# A minibinder for 6-carboxy-5,6,7,8-tetrahydropterin synthase

The target is 6-carboxy-5,6,7,8-tetrahydropterin synthase from Alphaproteobacteria.

Target sequence: MTDVFEITKQFTFEAAHYFPNMPEGHIYRKIHGHSFVVEVTFYGKKTKDNQWVADFDELSNSLKEIKKKLDHKCINDIKEIGLPSLENIALWIAKQIKKNYTNVRSIKLSRPSCGESCVYNIS

Starting binder sequence: MKVELGGDEVFLDPPERKVVPPHLTTPDEDDFKEADEEYQGARFRFEFKYDGKLRFLNIFFSDISEEEAEKYAEEIKKELEKVVGKEVEIV

Computed backbone of the complex, before any changes:
């Protein structure tokens, strides 16, 4: 049996959001922002040549392109996300990563100042 | 415009979708210089003492004029001063 590894690369972004569907007076109807932490986990066997699952520098560059779409943005402006819950943002991030990677295991999206997180386990 | 604070969260009403990201930081956490370098809109950093700490609020506007952004920034400054009970400086 060949060993299979999981490796994780993290990035952060700052973004605003709001939930216009909430009742009048609900605080989440107001625009507010968070620092988000994204942990992307990939899986695989070590390659023969480099003895790693993936090149972390290449991963970093690919994730930077996703970060550019989110960082210092209002998440509501990304129509594909819909209502900007942690779940929907994580689903969208996974879709972006899957454009270039078939071996993504999970996305963890966190708001550390709020102690909140969502893990999307990709089947 | 109204401003509310809850911990590090800053809530703005009415929601201005061009305002990003309204949350409080400290100087150690300041991302103003590291914010999206491709963003060309107006940016403002508000500095004030709150909860015994020096705090920043970094706000970025897009798709509005600099004049309109400056008006919003002054309004936010005034509303922040009401909530924190101290002078707020745009730095």
């Amino acid at each position: 049996m060949t060993d299979v590894f999981e490796i994780t690369k993290q990035f952060t972004f700052e973004a605003a959001h709001y939930f216009p569907n909430m009742p009048e007076g609900h605080i989440y109807r107001k625009i507010h922002g968070h620092s988000f932490v994204v942990e992307v986990t990939f899986y695989g066997k070590k390659t023969k040549d480099n003895q790693w699952v993936a090149d972390f520098d290449e991963l970093s560059n690919s994730l930077k392109e996703i970060k550019k779409k989110l960082d210092h943005k209002c998440i509501n402006d990304i129509k594909e996300i819909g209502l900007p819950s942690l779940e929907n943002i994580a689903l969208w991030i996974a879709k972006q990563i899957k454009k270039n990677y078939t071996n993504v295991r999970s996305i963890k999206l966190s708001r550390p100042s709020c102690g909140e997180s969502c893990v999307y386990n990709i089947s | 415009m109204k401003v509310e604070l809850g911990g590090d969260e800053v809530f703005l009403d009415p929601p201005e979708r061009k305002v990003v990201p309204p949350h409080l930081t400290t100087p150690d956490e300041d991302d103003f210089k590291e914010a999206d370098e491709e963003y060309q809109g107006a940016r403002f950093r508000f500095e004030f003492k709150y909860d015994g700490k020096l705090r920043f609020l970094n706000i970025f506007f897009s798709d509005i004029s600099e004049e309109e952004a400056e008006k919003y920034a002054e309004e936010i400054k005034k509303e922040l001063e009401k909530v924190v009970g101290k002078e707020v400086e745009i730095v």

All structures and binding changes described here are computed predictions, not experimental observations.

## The binder's strands and neighbouring loops

Step 1 applies E4T, P22I and F56Y to the starting binder, and predicted binding is much stronger. In the first strand, Thr4 replaces a salt bridge to target Lys30 with a hydrogen bond. Loop residue Pro22 lies against target His32 and Gly33, with a backbone hydrogen bond to the latter, whereas Ile22 rests on target Glu14 and Ala15. Binder Pro21 takes over that bond and gains contact with target Ile31, while binder Tyr39 reaches target His72. Position 56 makes no lasting contact either way. The reseated loop plausibly helps, although no substitution is isolated. This design becomes the current lead.

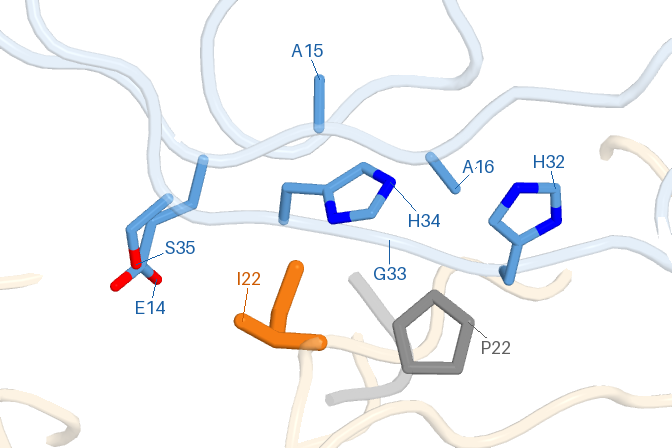
P22I, with the old side chain in gray, the new one in orange, and target residues including Glu14, Ala15, His32 and Gly33 in blue. Each close-up shows one of several predicted models, with close polar atoms joined by dashes; the text follows the consensus of the predictions, so the two can differ.

Step 2, with E9D, L12F, D13N and E38D, ranks far lower than the current lead. In the second strand, Asp9 only grazes target His34, Phe12 keeps the backbone bond to target Ile31 without leucine's packing, and Asn13 still meets target Lys30. Loop residue Asp38 loses glutamate's salt bridge to target Lys68. Both aspartates may simply be too short.

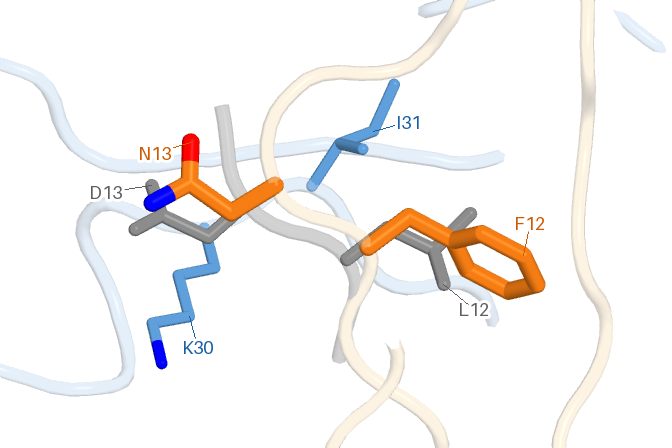
L12F and D13N beside target Lys30 and Ile31.

In step 3, L12T, P15E and E38Q are predicted to impair binding greatly. The variant cannot be placed reliably, so its contacts are unknown. In the current lead, binder Leu12 and Pro15 cover target Ile31, and Pro15 also meets target Tyr18. Polar replacements probably suit this patch poorly, and neutral Gln38 cannot form a salt bridge.

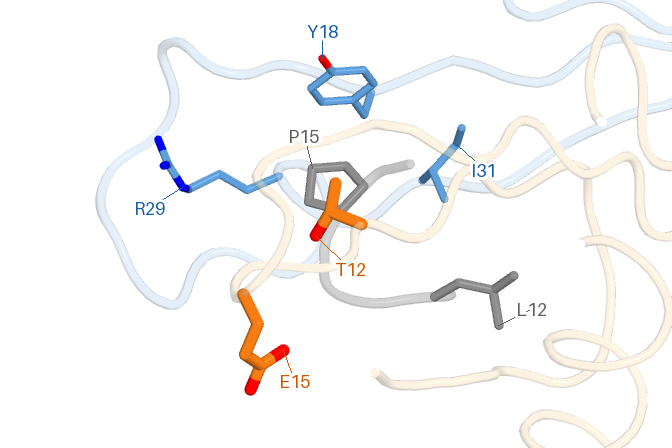
L12T and P15E, overlaid on the current lead's pose, near target Tyr18 and Ile31.

Step 4 combines E9H, P21D, D31E and E38R, and is expected to give a much weaker binder. In the third strand, Asp21 gives up proline's contacts with target Ile31, His32 and Gly33. It hydrogen-bonds to target His72 but sits near the negative target Glu14, as binder position 31 still does. Arg38 pairs with target Asp71 instead of Lys68 and approaches the positive target Lys67. These repulsions may outweigh gains such as a hydrogen bond from His9 to target His34.

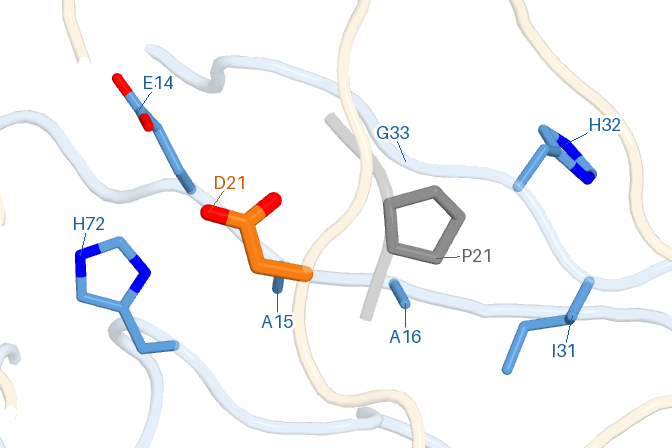
P21D among target Glu14, Ile31, His32, Gly33 and His72.

With L12M, P21F, I22T and F60Y in step 5, predicted binding is much weaker. Met12 retains only the backbone bond to target Ile31. Phe21 moves onto target Glu14, and Thr22 trades isoleucine's packing for a hydrogen bond to the backbone of target Gly33. Tyr60 stays against target His72, but binder Glu38 loses its salt bridge. The arrangement of binder residues 21 and 22 from step 1 appears to come undone.

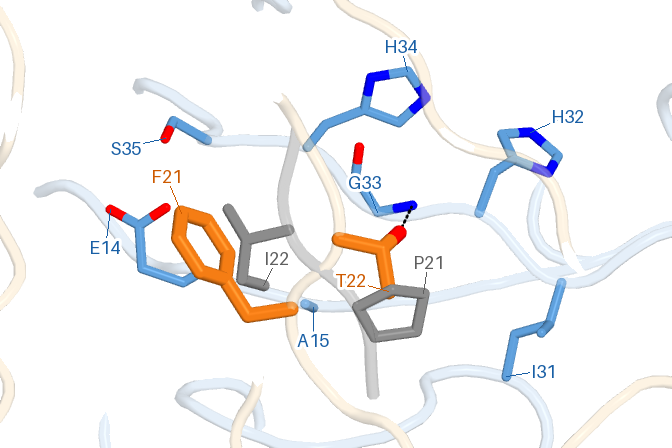
P21F and I22T with target Glu14, Ala15, Ile31 and Gly33.

Step 6 tries F11L, A35Y and E38D, which together rank far lower. Binder Phe11 spans target Ile27, Lys30 and His32 from the second strand, and the smaller leucine no longer reaches Ile27. Loop residue Tyr35 loses alanine's faint contact with target His72, and Asp38 again lets go of target Lys68. Shortened reach at two sites is a reasonable explanation.

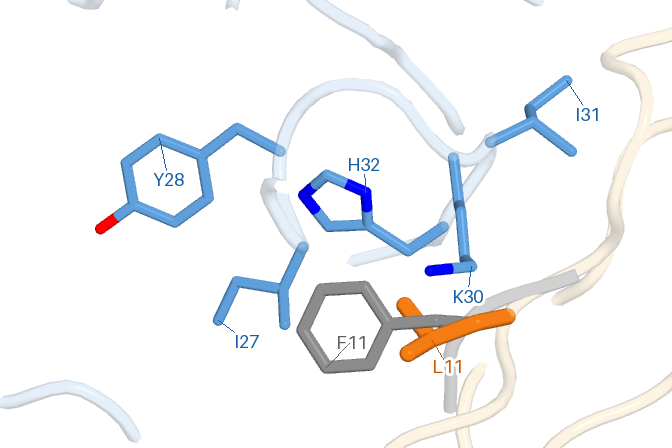
F11L facing target Ile27, Lys30 and His32.

Step 7 introduces T4W, E16I, V20A and P21M, and predicted binding is far weaker. Trp4 leans on target Lys30 without threonine's hydrogen bond, while position 16 remains marginal. Ala20 exchanges valine's packing on target Ala16 for a backbone bond, and Met21 leaves target Ile31, His32 and Gly33 for Glu14. The binder also shifts on the target, suggesting that these positions help set its placement.

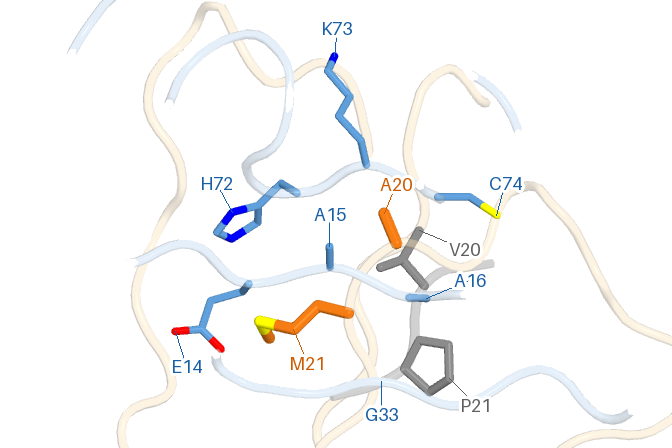
V20A and P21M near target Glu14, Ala16, His72 and Lys73.

## The binder's acidic side chains

The step 8 variant, carrying D13E, D31L and E38K, is expected to be a far weaker binder. No dependable complex emerges. Leu31 removes a helix charge near target Glu14, which might seem helpful, but Lys38 puts a positive charge where the current lead pairs with target Lys68. That reversal may be costly, and the effect of lengthening binder Asp13 beside target Lys30 is unresolved.

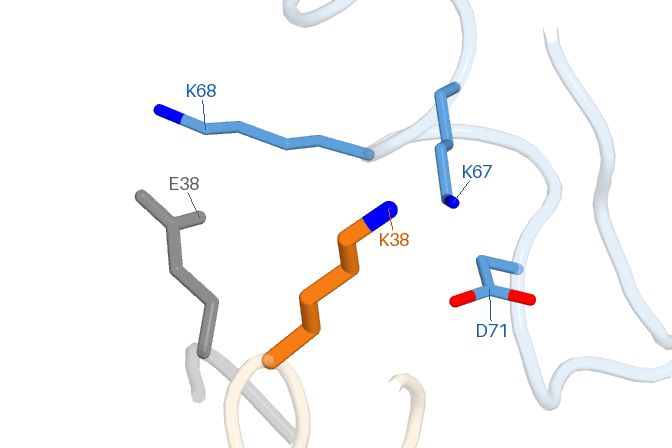
E38K, overlaid on the current lead's pose, with target Lys67, Lys68 and Asp71.

Step 9 makes E9I, D13K, D31Y and E38D, and the design ranks much lower. Its placement is uncertain, leaving only the old contacts to reason from. Ile9 replaces the glutamate lying against target His34, Lys13 brings like charge toward target Lys30, and Asp38 shortens a salt-bridge partner. Removing the charge at binder position 31 does not rescue this combination either.

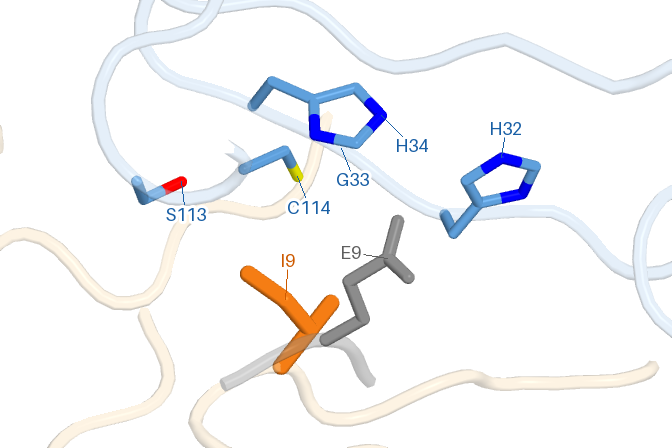
E9I, superposed on the current lead's pose, near target His34 and Cys114.

## Packing around target Ile31 and His72

In step 10, L12W, P15L and F60S are predicted to impair binding severely. The bound arrangement is unresolved. Tryptophan may crowd target Ile31, Leu15 removes proline's backbone restraint beside target Tyr18, and Ser60 deletes the fifth-strand ring that rests on target His72.

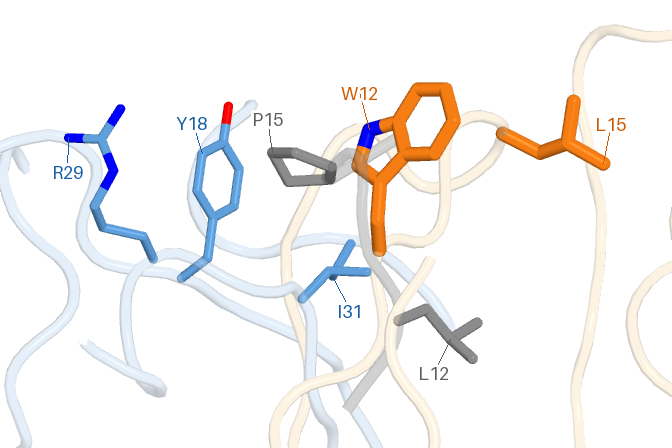
L12W and P15L, overlaid on the current lead's pose, beside target Tyr18 and Ile31.

Step 11 brings V20Q, P21T, H23T and Y39Q, with much weaker predicted binding. There is no trustworthy pose to inspect. In the current lead, binder Val20 contacts target Ala16 and Lys73, His23 hydrogen-bonds to the backbone of target Ser35, and Tyr39 meets target His72. Replacing these and Pro21 with glutamine or threonine probably removes too much fitted surface.

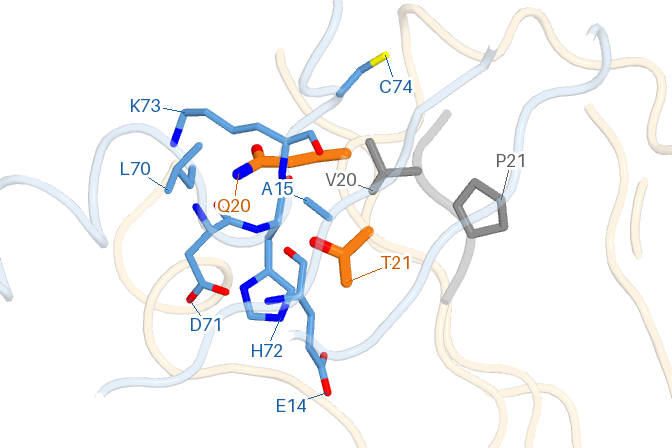
V20Q and P21T, placed on the current lead's pose, near target Glu14, Ala15, His72 and Lys73.

P21A, H23F and L54T make up step 12, which ranks far lower. Again the binder finds no reliable position. Ala21 offers target Ile31 and His32 less surface than proline, and Phe23 lacks histidine's hydrogen-bonding nitrogens for target Ser35. Binder Leu54 has no stable target contact, so the interface does not explain any effect there.

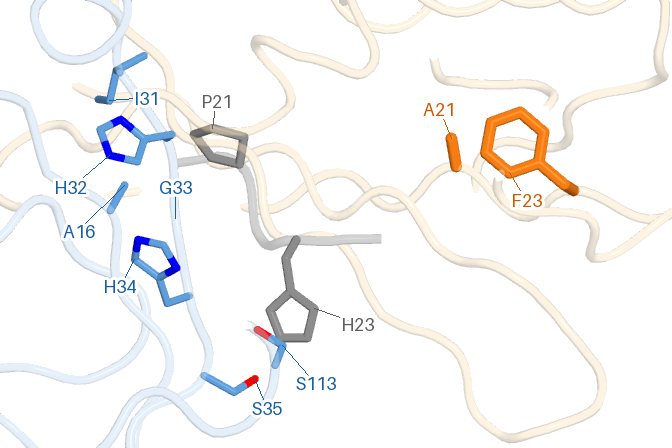
P21A and H23F, superposed on the current lead's pose, with target Ile31, His32 and Ser35.

## The loop after the binder's helix

Step 13 adds G6K, A35I, D36S and E37P to the current lead, still the step 1 design, and is predicted to improve binding. Ile35 settles against target His72, which alanine only brushes. Ser36 removes a negative charge near target Asp71. Position 37 stays off the target, and Lys6 in the first strand just skims target Ile27. Fuller packing and less repulsion are plausible causes, though their shares cannot be separated. All four substitutions carry forward in the current lead.

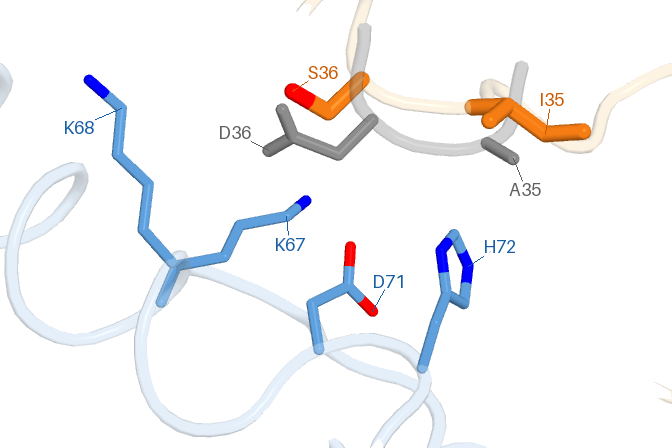
A35I and D36S near target Lys68, Asp71 and His72.

## The binder's second strand and the following loop

Step 14 tests F11M, R17N, P21D and K33Y, and predicted binding is much weaker than for the updated lead. The variant has no reliable placement. In the current lead, binder Arg17 hydrogen-bonds to target Tyr18, lies along target Cys74 and Asn76, and forms a salt bridge with target Asp77. Binder Lys33 pairs with target Glu14. Losing both positive charges, along with the rings of Phe11 and Pro21, probably undermines several anchors at once.

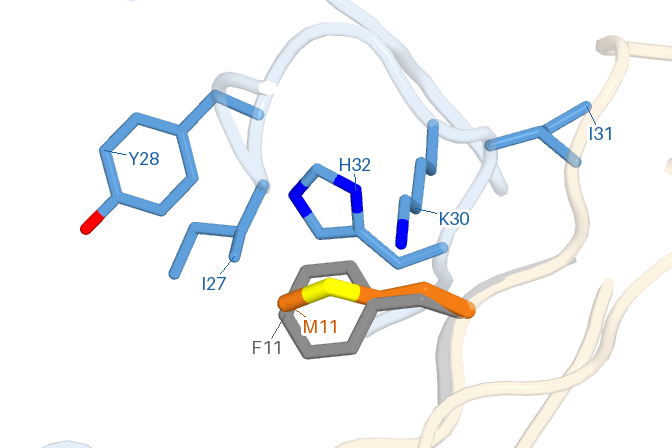
F11M beside target Ile27, Lys30 and His32.

With R17K, P21F, D28N and E38D, step 15 is expected to yield a much weaker binder. Lys17 keeps the charge but hardly reaches target Tyr18, Cys74 and Asp77, suggesting that arginine's length and broad tip matter. Phe21 moves to target Glu14 and His72, Asp38 leaves target Lys68, and helix position 28 remains out of contact. Binder Ile22 and His23 find new partners, but Glu9 and Val20 lose packing.

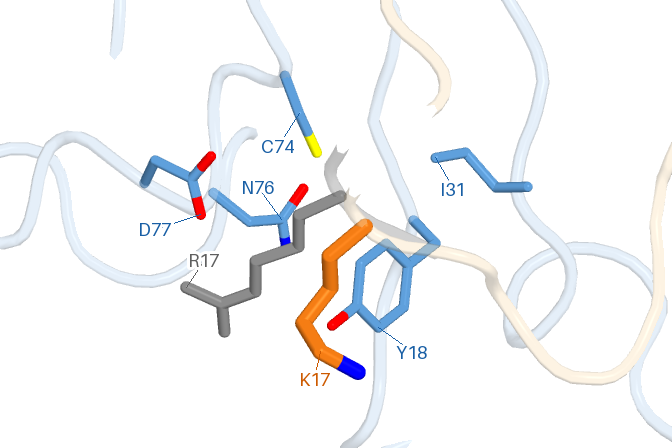
R17K with target Tyr18, Cys74, Asn76 and Asp77.

Step 16 makes E9D, V10I and L12F, and ranks far lower. Asp9 loses glutamate's packing against target His34 and Cys114, while position 10 stays peripheral. Phe12 keeps both the backbone bond and packing with target Ile31, so lost contact there cannot explain this result. Binder Ile22 and His23 lose packing on target Ala15 and Ser35 respectively, hinting that changes in this strand spread along the interface.

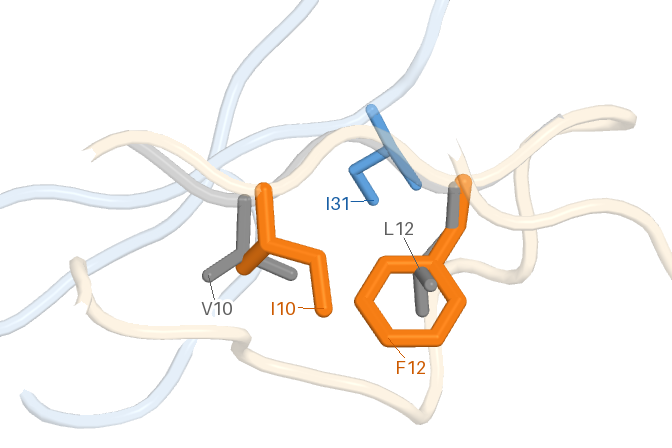
L12F and V10I beside target Ile31.

## The whole interface

The best design is that of step 13, carrying E4T, G6K, P22I, A35I, D36S, E37P and F56Y. It ranks far higher than the start, and its interface is predicted with confidence.

Final binder sequence: MKVTLKGDEVFLDPPERKVVPIHLTTPDEDDFKEISPEYQGARFRFEFKYDGKLRYLNIFFSDISEEEAEKYAEEIKKELEKVVGKEVEIV

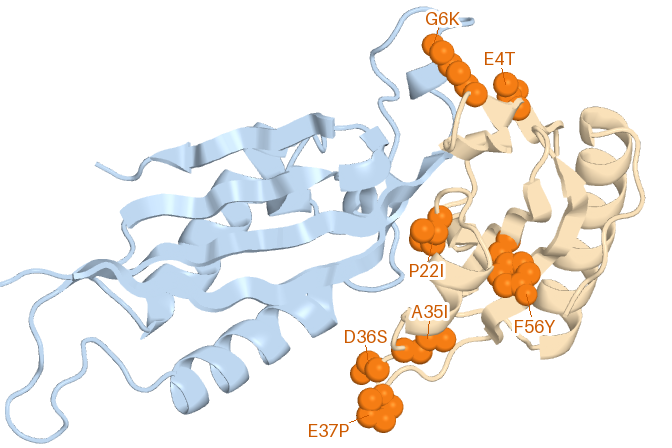
The final complex, with the target pale blue, the binder pale orange and side chains that differ from the start as orange spheres.

Because every step changes several residues, preferences at single positions remain inferences. The predictions favor a binder that holds the target's Lys30 to Ser35 stretch through backbone hydrogen bonds from Leu12 and Pro21, surrounded by fitted nonpolar side chains. These are an aromatic Phe11 reaching target Ile27, Leu12 and Pro15 on target Ile31, and Val20 and Ile22 by target Ala15. Binder Ile35, Tyr39 and Phe60 form another hydrophobic cluster around target His72.

At polar sites, the predictions favor binder Thr4 for target Lys30 and binder His23 for target Ser35. They also favor long charged side chains, with binder Glu9, Arg17, Lys33 and Glu38 meeting target His34, Asp77, Glu14 and Lys68 respectively, although the last pair only packs together in the final model. They disfavor combinations that replace binder Pro21 or Leu12, shorten Glu9, Arg17 or Glu38, remove the Phe11 ring, or bring like charges together across the interface.